# Designing a minibinder for an endoglucanase CBM3 domain

The target is the CBM3 domain of *Bacillus subtilis* endoglucanase.

Target sequence: QENGISVQYRAGDGSMNSNQIRPQLQIKNNGNTTVDLKDVTARYWYKAKNKGQNFDCDYAQIGCGNVTHKFVTLHKPKQGADTYLELGFKNGTLAPGASTGNIQLRLHNDDWSNYAQSGDYSFFKSNTFKTTKKITLYDQGKLIWGTEPN

Starting binder sequence: MLEDLLREMEAAGDMQARINAKDIRRMYASGAARSAEVRENIRAMANEGRDLLQQDRQQQRRQ

Predicted starting complex, target first:
Amino acid sequence: QENGISVQYRAGDGSMNSNQIRPQLQIKNNGNTTVDLKDVTARYWYKAKNKGQNFDCDYAQIGCGNVTHKFVTLHKPKQGADTYLELGFKNGTLAPGASTGNIQLRLHNDDWSNYAQSGDYSFFKSNTFKTTKKITLYDQGKLIWGTEPN
Amino acid sequence: MLEDLLREMEAAGDMQARINAKDIRRMYASGAARSAEVRENIRAMANEGRDLLQQDRQQQRRQ
Repeated sequence: QENGISVQYRAGDGSMNSNQIRPQLQIKNNGNTTVDLKDVTARYWYKAKNKGQNFDCDYAQIGCGNVTHKFVTLHKPKQGADTYLELGFKNGTLAPGASTGNIQLRLHNDDWSNYAQSGDYSFFKSNTFKTTKKITLYDQGKLIWGTEPN
Repeated sequence: MLEDLLREMEAAGDMQARINAKDIRRMYASGAARSAEVRENIRAMANEGRDLLQQDRQQQRRQ
């Protein structure tokens, strides 16, 4: 697991209440084999409070057209989450030691009402990229990095 | 005037300024600006945009 993929995160908007969630991510291959990005998904766990969700990719070093997304409402809320955003990729590879580079995302409610980001499972305030286990990574649906909320 | 600011932000080199202007226009177009909460957010986003434009001008002058 230490030789596999990990995710680094920073909050593009660190406000506890904000009209948008602005996660920035980098996925790094810490292992010694090439990773196929089409097999990789990442989940950002947060509270949507039953509102319709909207996604923008503002920038991605691998190309925003390469990034896929869907929102999944949990059957039962978990610690800090009633929803996750699932990110995927259409193509690309990560050689050993390589990273996707920066991926800058934005989420907003249908009505542009505020989120309460404090307490969202995946959120923490940081203006520098830090490795986190609260954003989870999957290889063909199998959890390979991080810890899902309870 | 807000419209003049939004046009300047849309033309900015700074990506965040461009994003703020885009979203402010989306908020008005969707009718969300009827909410006081949304109008307060628009004000904050416009102020951030103003600051970003000022920083961009200062960097251009320093060479």

All structures and outcomes described here are computed predictions, not measurements.

## Helix 2 and the target's charged strands

Problem: How does the binder fare with glutamine in place of Lys22, in helix 2?

Solution: It ranks worse, so the parent sequence stays. Lysine sits near the like-charged target Arg106, which glutamine only grazes. Removing that apparent repulsion does not explain the setback.

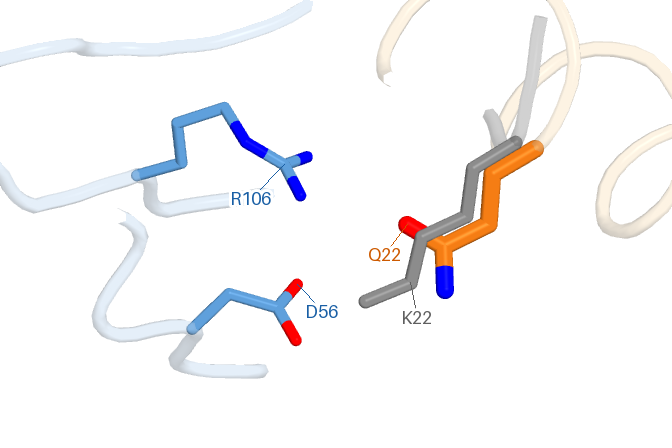
Glutamine (orange) in place of binder Lys22 (gray), with target Asp56 and Arg106 in blue. These views use one predicted model apiece and draw its polar contacts as dashes; the text follows the consensus of the predictions, so the two can differ.

Problem: What follows from glutamate in place of Gln16, in helix 2?

Solution: The modelled interface improves, and this variant becomes the parent sequence. A hydrogen bond to target Arg22 becomes a salt bridge, suggesting that the complementary charge helps.

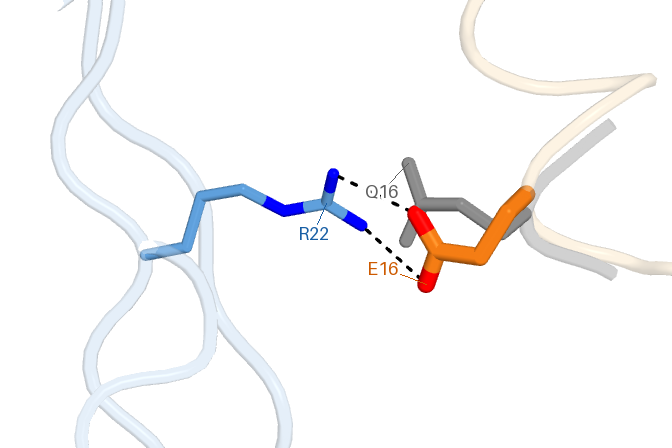
Glutamate in place of binder Gln16, with target Arg22.

Problem: What if the binder takes phenylalanine in place of Met15 and glutamine in place of Lys22 in helix 2, plus arginine in place of Ala44 and phenylalanine in place of its own Asp56 in helix 3?

Solution: The set is predicted to be harmless but no better, and is not kept. Phe15 rests against target Asp58, which methionine only brushes, while position 22 loses the salt bridge it makes to target Asp56 in this parent sequence. Gains and losses may cancel.

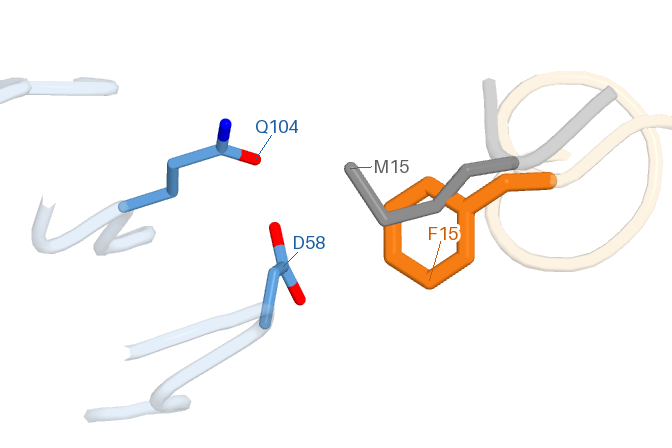
Phenylalanine in place of binder Met15, with target Asp58 and Gln104.

## Around target Trp112

Problem: How does helix 2 respond to tyrosine in place of Met15, tryptophan in place of Asp23 and phenylalanine in place of Met27?

Solution: The variant ranks far worse and cannot be placed reliably on the target. In the parent sequence, Asp23 pairs with target Arg106 and, like Met27, lies against target Trp112. Three aromatic rings may crowd this face.

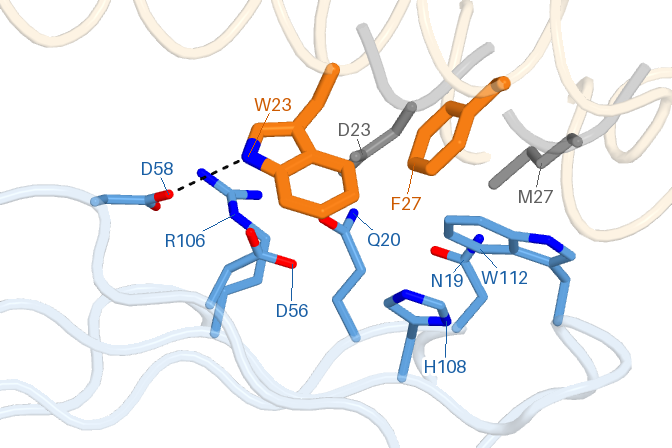
Tryptophan and phenylalanine in place of binder Asp23 and Met27, with target Gln20, Arg106 and Trp112.

Problem: What about tryptophan in place of Glu16, glutamate in place of Asp23, leucine in place of Met27 and, in helix 3, tyrosine in place of Val38?

Solution: A far weaker binder is expected, with no trustworthy binding geometry. The original residues supply salt bridges to target Arg22 and Arg106 and packing around target Trp112. Any of these mutations could be responsible.

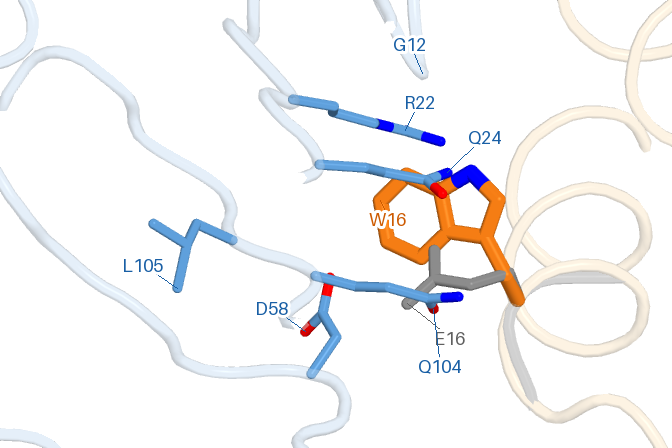
Tryptophan in place of binder Glu16, with the old binder overlaid on the new pose and target Arg22, Gln24 and Gln104 shown.

Problem: How does the binder rank with phenylalanine in place of both Met15 and its own Asp56, and glutamate in place of Arg26 in helix 2?

Solution: It ranks far worse. Arg26 forms a salt bridge with target Asp56 and leans on target Trp112; glutamate loses the bridge and most of the packing. Both phenylalanines appear in the earlier harmless set, so the charge reversal is the likeliest cause, though it is not tested alone.

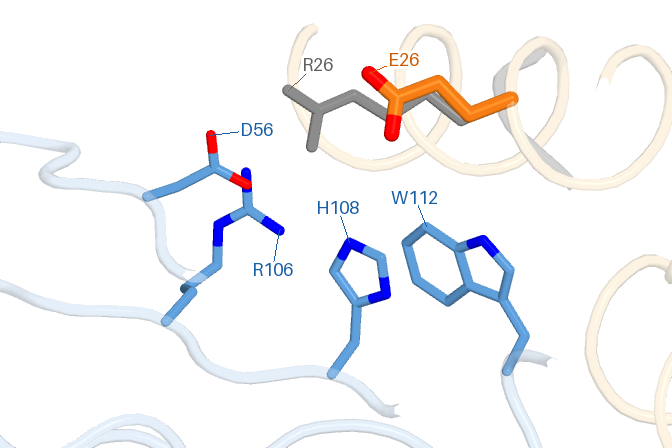
Glutamate in place of binder Arg26, with target Asp56, Arg106, His108 and Trp112.

## The target's loop asparagines and Asp58 patch

Problem: What comes of lysine in place of the binder's loop residue Arg34, with glutamine in place of both Arg43 and Met45 in helix 3?

Solution: The modelled interface deteriorates sharply. Positions 34 and 43 have no lasting target contact before or after, and Gln45 turns a faint contact with target Asn19 into a hydrogen bond. Binder Glu37 loses a hydrogen bond to target Asn114, but that hardly explains so large a drop.

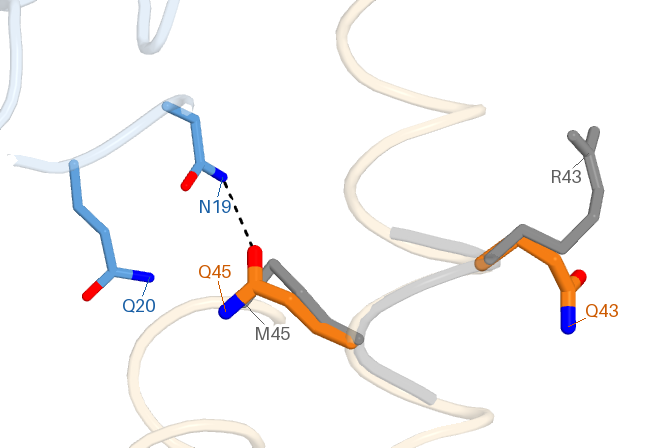
Glutamine in place of binder Met45 and Arg43, with target Asn19 and Gln20.

Problem: What does glutamine in place of Ile19 do in helix 2?

Solution: It is predicted to be very harmful. Glutamine keeps isoleucine's packing against target Asp58 and Arg106 and hydrogen-bonds to target Asp56, but binder Lys22 loses its salt bridge to that aspartate. Burying a polar amide may cost more than new hydrogen bonds repay.

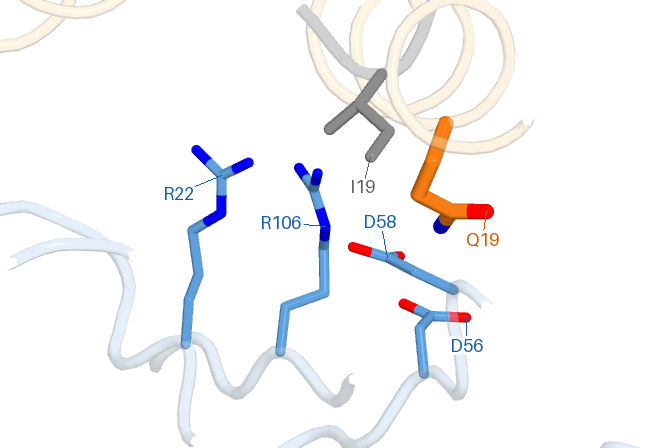
Glutamine in place of binder Ile19, with target Asp56, Asp58 and Arg106.

Problem: How does serine in place of Glu37, in helix 3, compare?

Solution: It ranks worse. Glutamate lies along target Asn114 and hydrogen-bonds to its backbone and side chain. Serine scarcely reaches it and is probably too short.

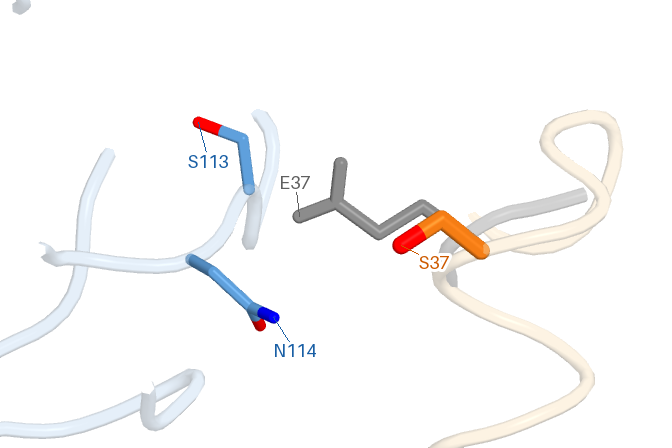
Serine in place of binder Glu37, with target Ser113 and Asn114.

Problem: What happens with phenylalanine in place of Met15, glutamine in place of Lys22 and arginine in place of Ala44?

Solution: This variant is expected to be a stronger binder and becomes the parent sequence. Phe15 settles against target Asp58, Gln22 trades lysine's salt bridge for a hydrogen bond to target Arg106, and Arg44 brushes target Asn19. The earlier harmless set differs only by phenylalanine at binder position 56, which apparently offsets the gain despite having no stable target contact.

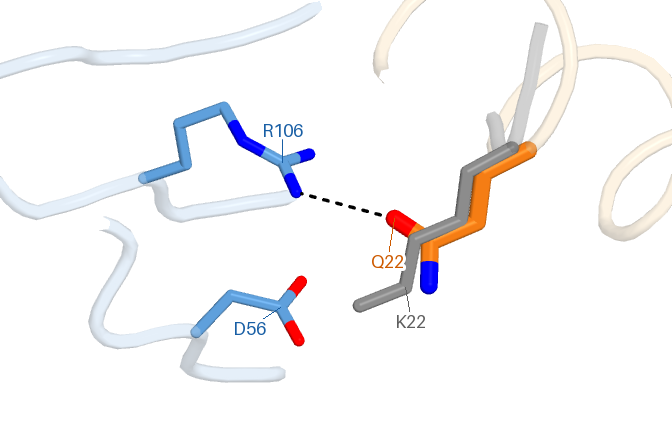
Glutamine in place of binder Lys22, with target Asp56 and Arg106.

Problem: What results from serine in place of the binder's loop residues Met1 and Ala12, plus leucine in place of Met45?

Solution: The variant ranks far worse. Neither loop position engages the target, and leucine, like methionine, only skims target Asn19. Binder Glu37 loses a hydrogen bond to target Asn114 while Arg44 gains one to target Asn19, leaving the drop largely unexplained.

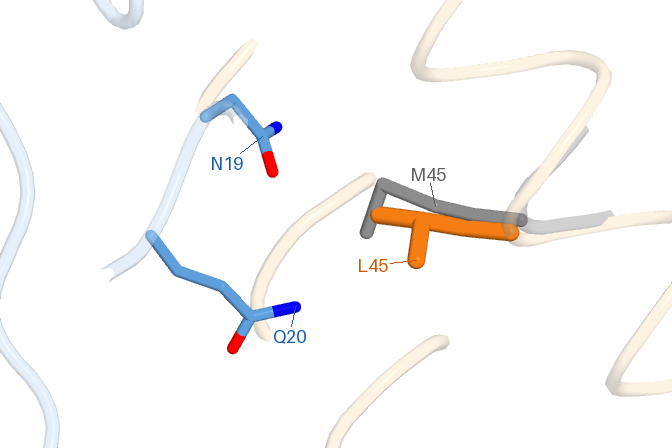
Leucine in place of binder Met45, with target Asn19 and Gln20.

Problem: How does the binder fare with leucine in place of Ile19, arginine in place of loop residue Ala32 and aspartate in place of Glu37?

Solution: The modelled interface deteriorates greatly. Position 19 shifts its packing from target Arg106 to Asp58, and position 32 from target Trp112 to Asp111. The shorter Asp37 loses hold of target Asn114, echoing the serine result, though the blame may be shared.

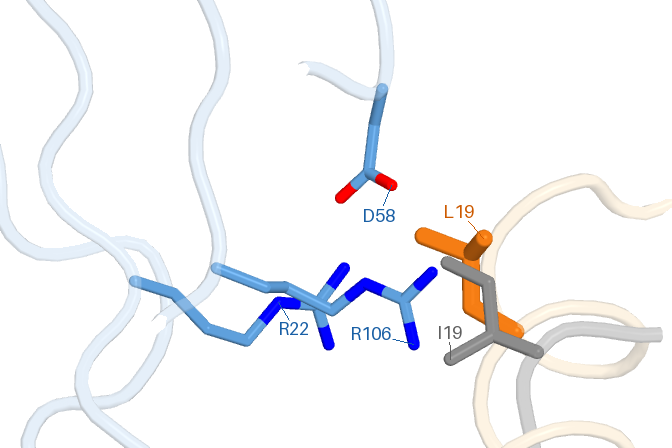
Leucine in place of binder Ile19, with target Arg22, Asp58 and Arg106.

## Target Gln20, Arg106 and Trp112

Problem: What is the effect of serine in place of both Ala12 and Asp23, with leucine in place of Met45 and alanine in place of Gly49 in helix 3?

Solution: The variant ranks slightly better and becomes the parent sequence. Ser23 exchanges aspartate's salt bridge and packing for hydrogen bonds to target Gln20 and Arg106, and removes a negative charge near target Asp56. Leu45 grazes target Gln20, positions 12 and 49 stay out of contact, and binder Arg44 gains a salt bridge to target Asp13. No single mutation can claim the credit.

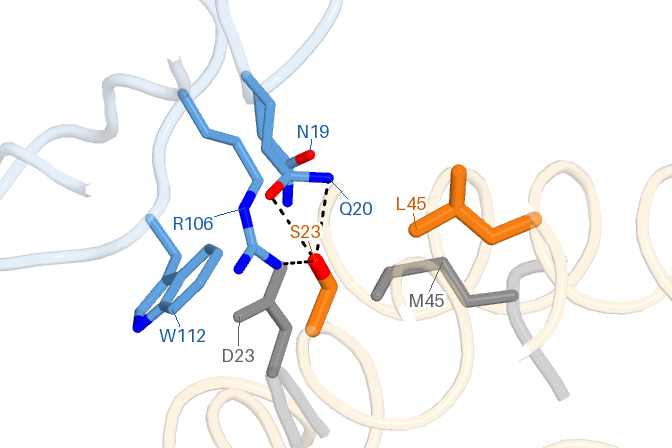
Serine and leucine in place of binder Asp23 and Met45, with target Asn19, Gln20, Arg106 and Trp112.

Problem: What about glutamine in place of both Glu16 and Arg43, phenylalanine in place of Ile19 and aspartate in place of Ser23?

Solution: A weaker binder is expected. Phe19 retains isoleucine's packing partners and Asp23 again pairs with target Arg106, but binder Phe15 loses its packing against target Asp58. Gln16 also gives up the salt bridge to target Arg22, a plausible cost given the earlier single mutation, although binder Glu48 now pairs with that arginine.

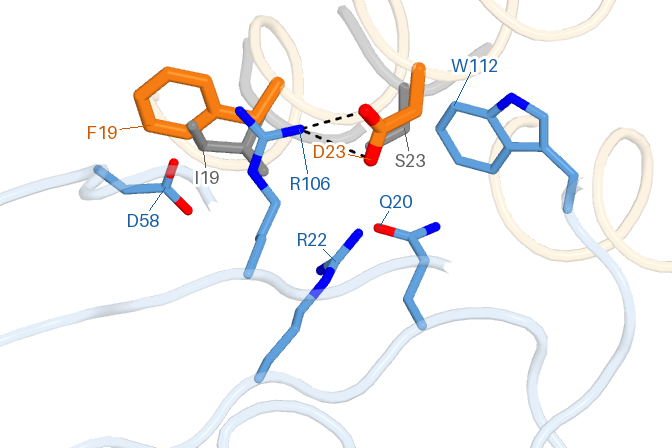
Aspartate and phenylalanine in place of binder Ser23 and Ile19, with target Asp58, Arg106 and Trp112.

Problem: How does tryptophan in place of Gln22 rank?

Solution: It ranks worse. The ring rests on target Asp56, but target Arg106 loses both glutamine's hydrogen bond and its packing with binder Ile19. The added bulk seems a poor exchange.

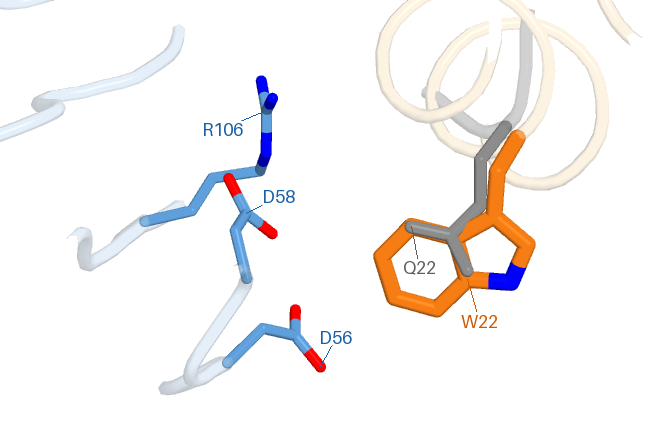
Tryptophan in place of binder Gln22, with target Asp56, Asp58 and Arg106.

Problem: What follows from glutamate in place of Gln22, leucine in place of Ser23 and tryptophan in place of Ala32?

Solution: Together they are predicted to be very harmful. Glu22 pairs with target Arg106 but sits near the negative target Asp56. Leu23 and Trp32 both press against target Trp112, while serine's hydrogen bonds disappear. Repulsion and lost polar contacts may outweigh the packing.

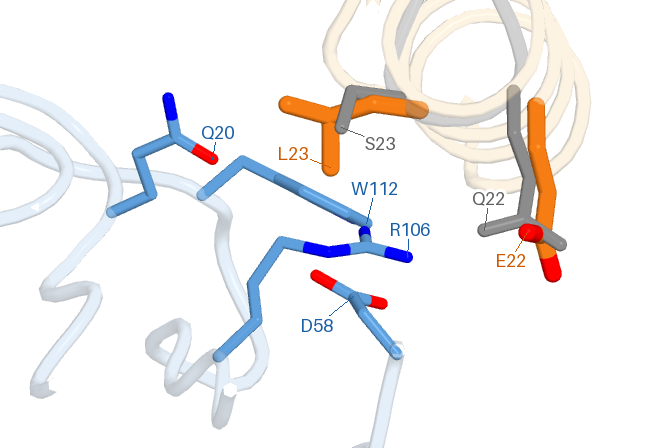
Leucine and glutamate in place of binder Ser23 and Gln22, with target Gln20, Arg106 and Trp112.

Problem: What does lysine in place of Gln22 do in this parent sequence?

Solution: The modelled interface deteriorates. Lysine finds no lasting partner, and target Arg106 loses its hydrogen bonds to binder positions 22 and 23. The starting design prefers lysine, so glutamine's advantage appears to depend on the surrounding sequence.

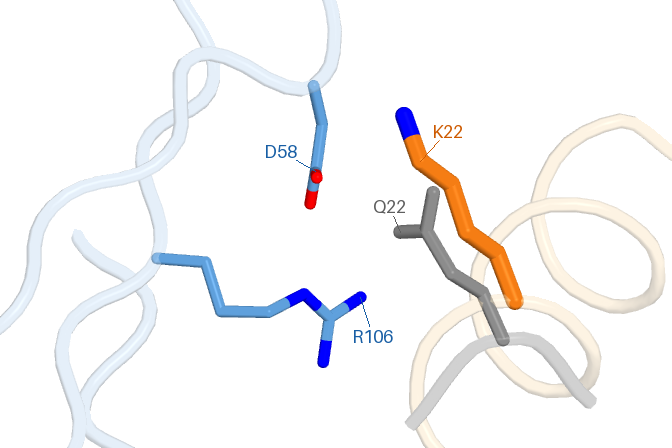
Lysine in place of binder Gln22, with target Asp58 and Arg106.

Problem: What comes of tyrosine in place of Met27, phenylalanine in place of Val38 and serine in place of Asn41, in helices 2 and 3?

Solution: The variant ranks far worse, and its placement is uncertain. Met27 and Val38 sit against target Trp112, while Asn41 hydrogen-bonds to target Asn114 and the backbone of target Asn19. Crowding by the rings and serine's short reach could both contribute.

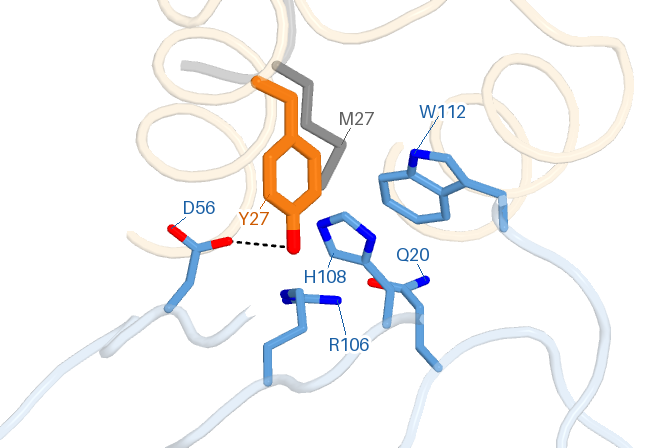
Tyrosine in place of binder Met27, with the old binder overlaid on the new pose and target Arg106, His108 and Trp112 shown.

## The whole interface

The best design ranks far better than the start and has a confidently predicted interface. It carries forward Ser12, Phe15, Glu16, Gln22, Ser23, Arg44, Leu45 and Ala49.

Final sequence: MLEDLLREMEASGDFEARINAQSIRRMYASGAARSAEVRENIRRLANEARDLLQQDRQQQRRQ

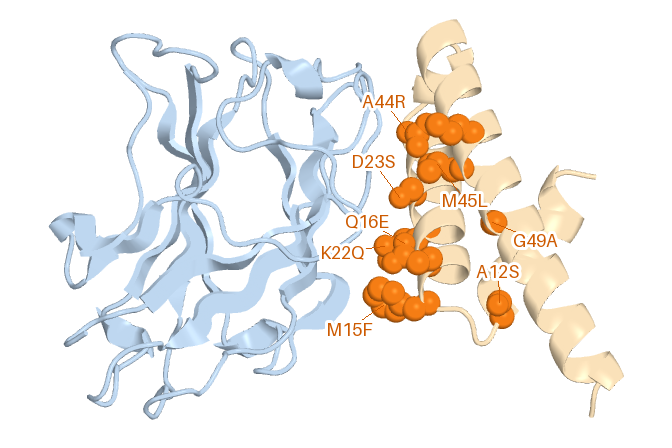
The final complex, with the target pale blue, the binder pale orange and side chains that differ from the start as orange spheres.

On binder helix 2, the predictions favor glutamate at 16 for target Arg22, isoleucine at 19 against target Asp58 and Arg106, and arginine at 26 for target Asp56. In the final context, neutral polar Gln22 and Ser23 suit target Arg106, and Phe15 covers target Asp58 and Tyr59. Binder Met27, Ala32 and Val38 give target Trp112 nonaromatic, hydrophobic neighbors. On helix 3, the long Glu37 and the amide of Asn41 hold target Asn114, while Arg44 pairs with target Asp13.

Single mutations are predicted to be harmful when they put glutamine at binder position 19, serine at 37, or tryptophan or lysine at 22 in the final design. With less certainty, because those mutations come in groups, the predictions also disfavor a negative charge at 26 and bulky rings around target Trp112.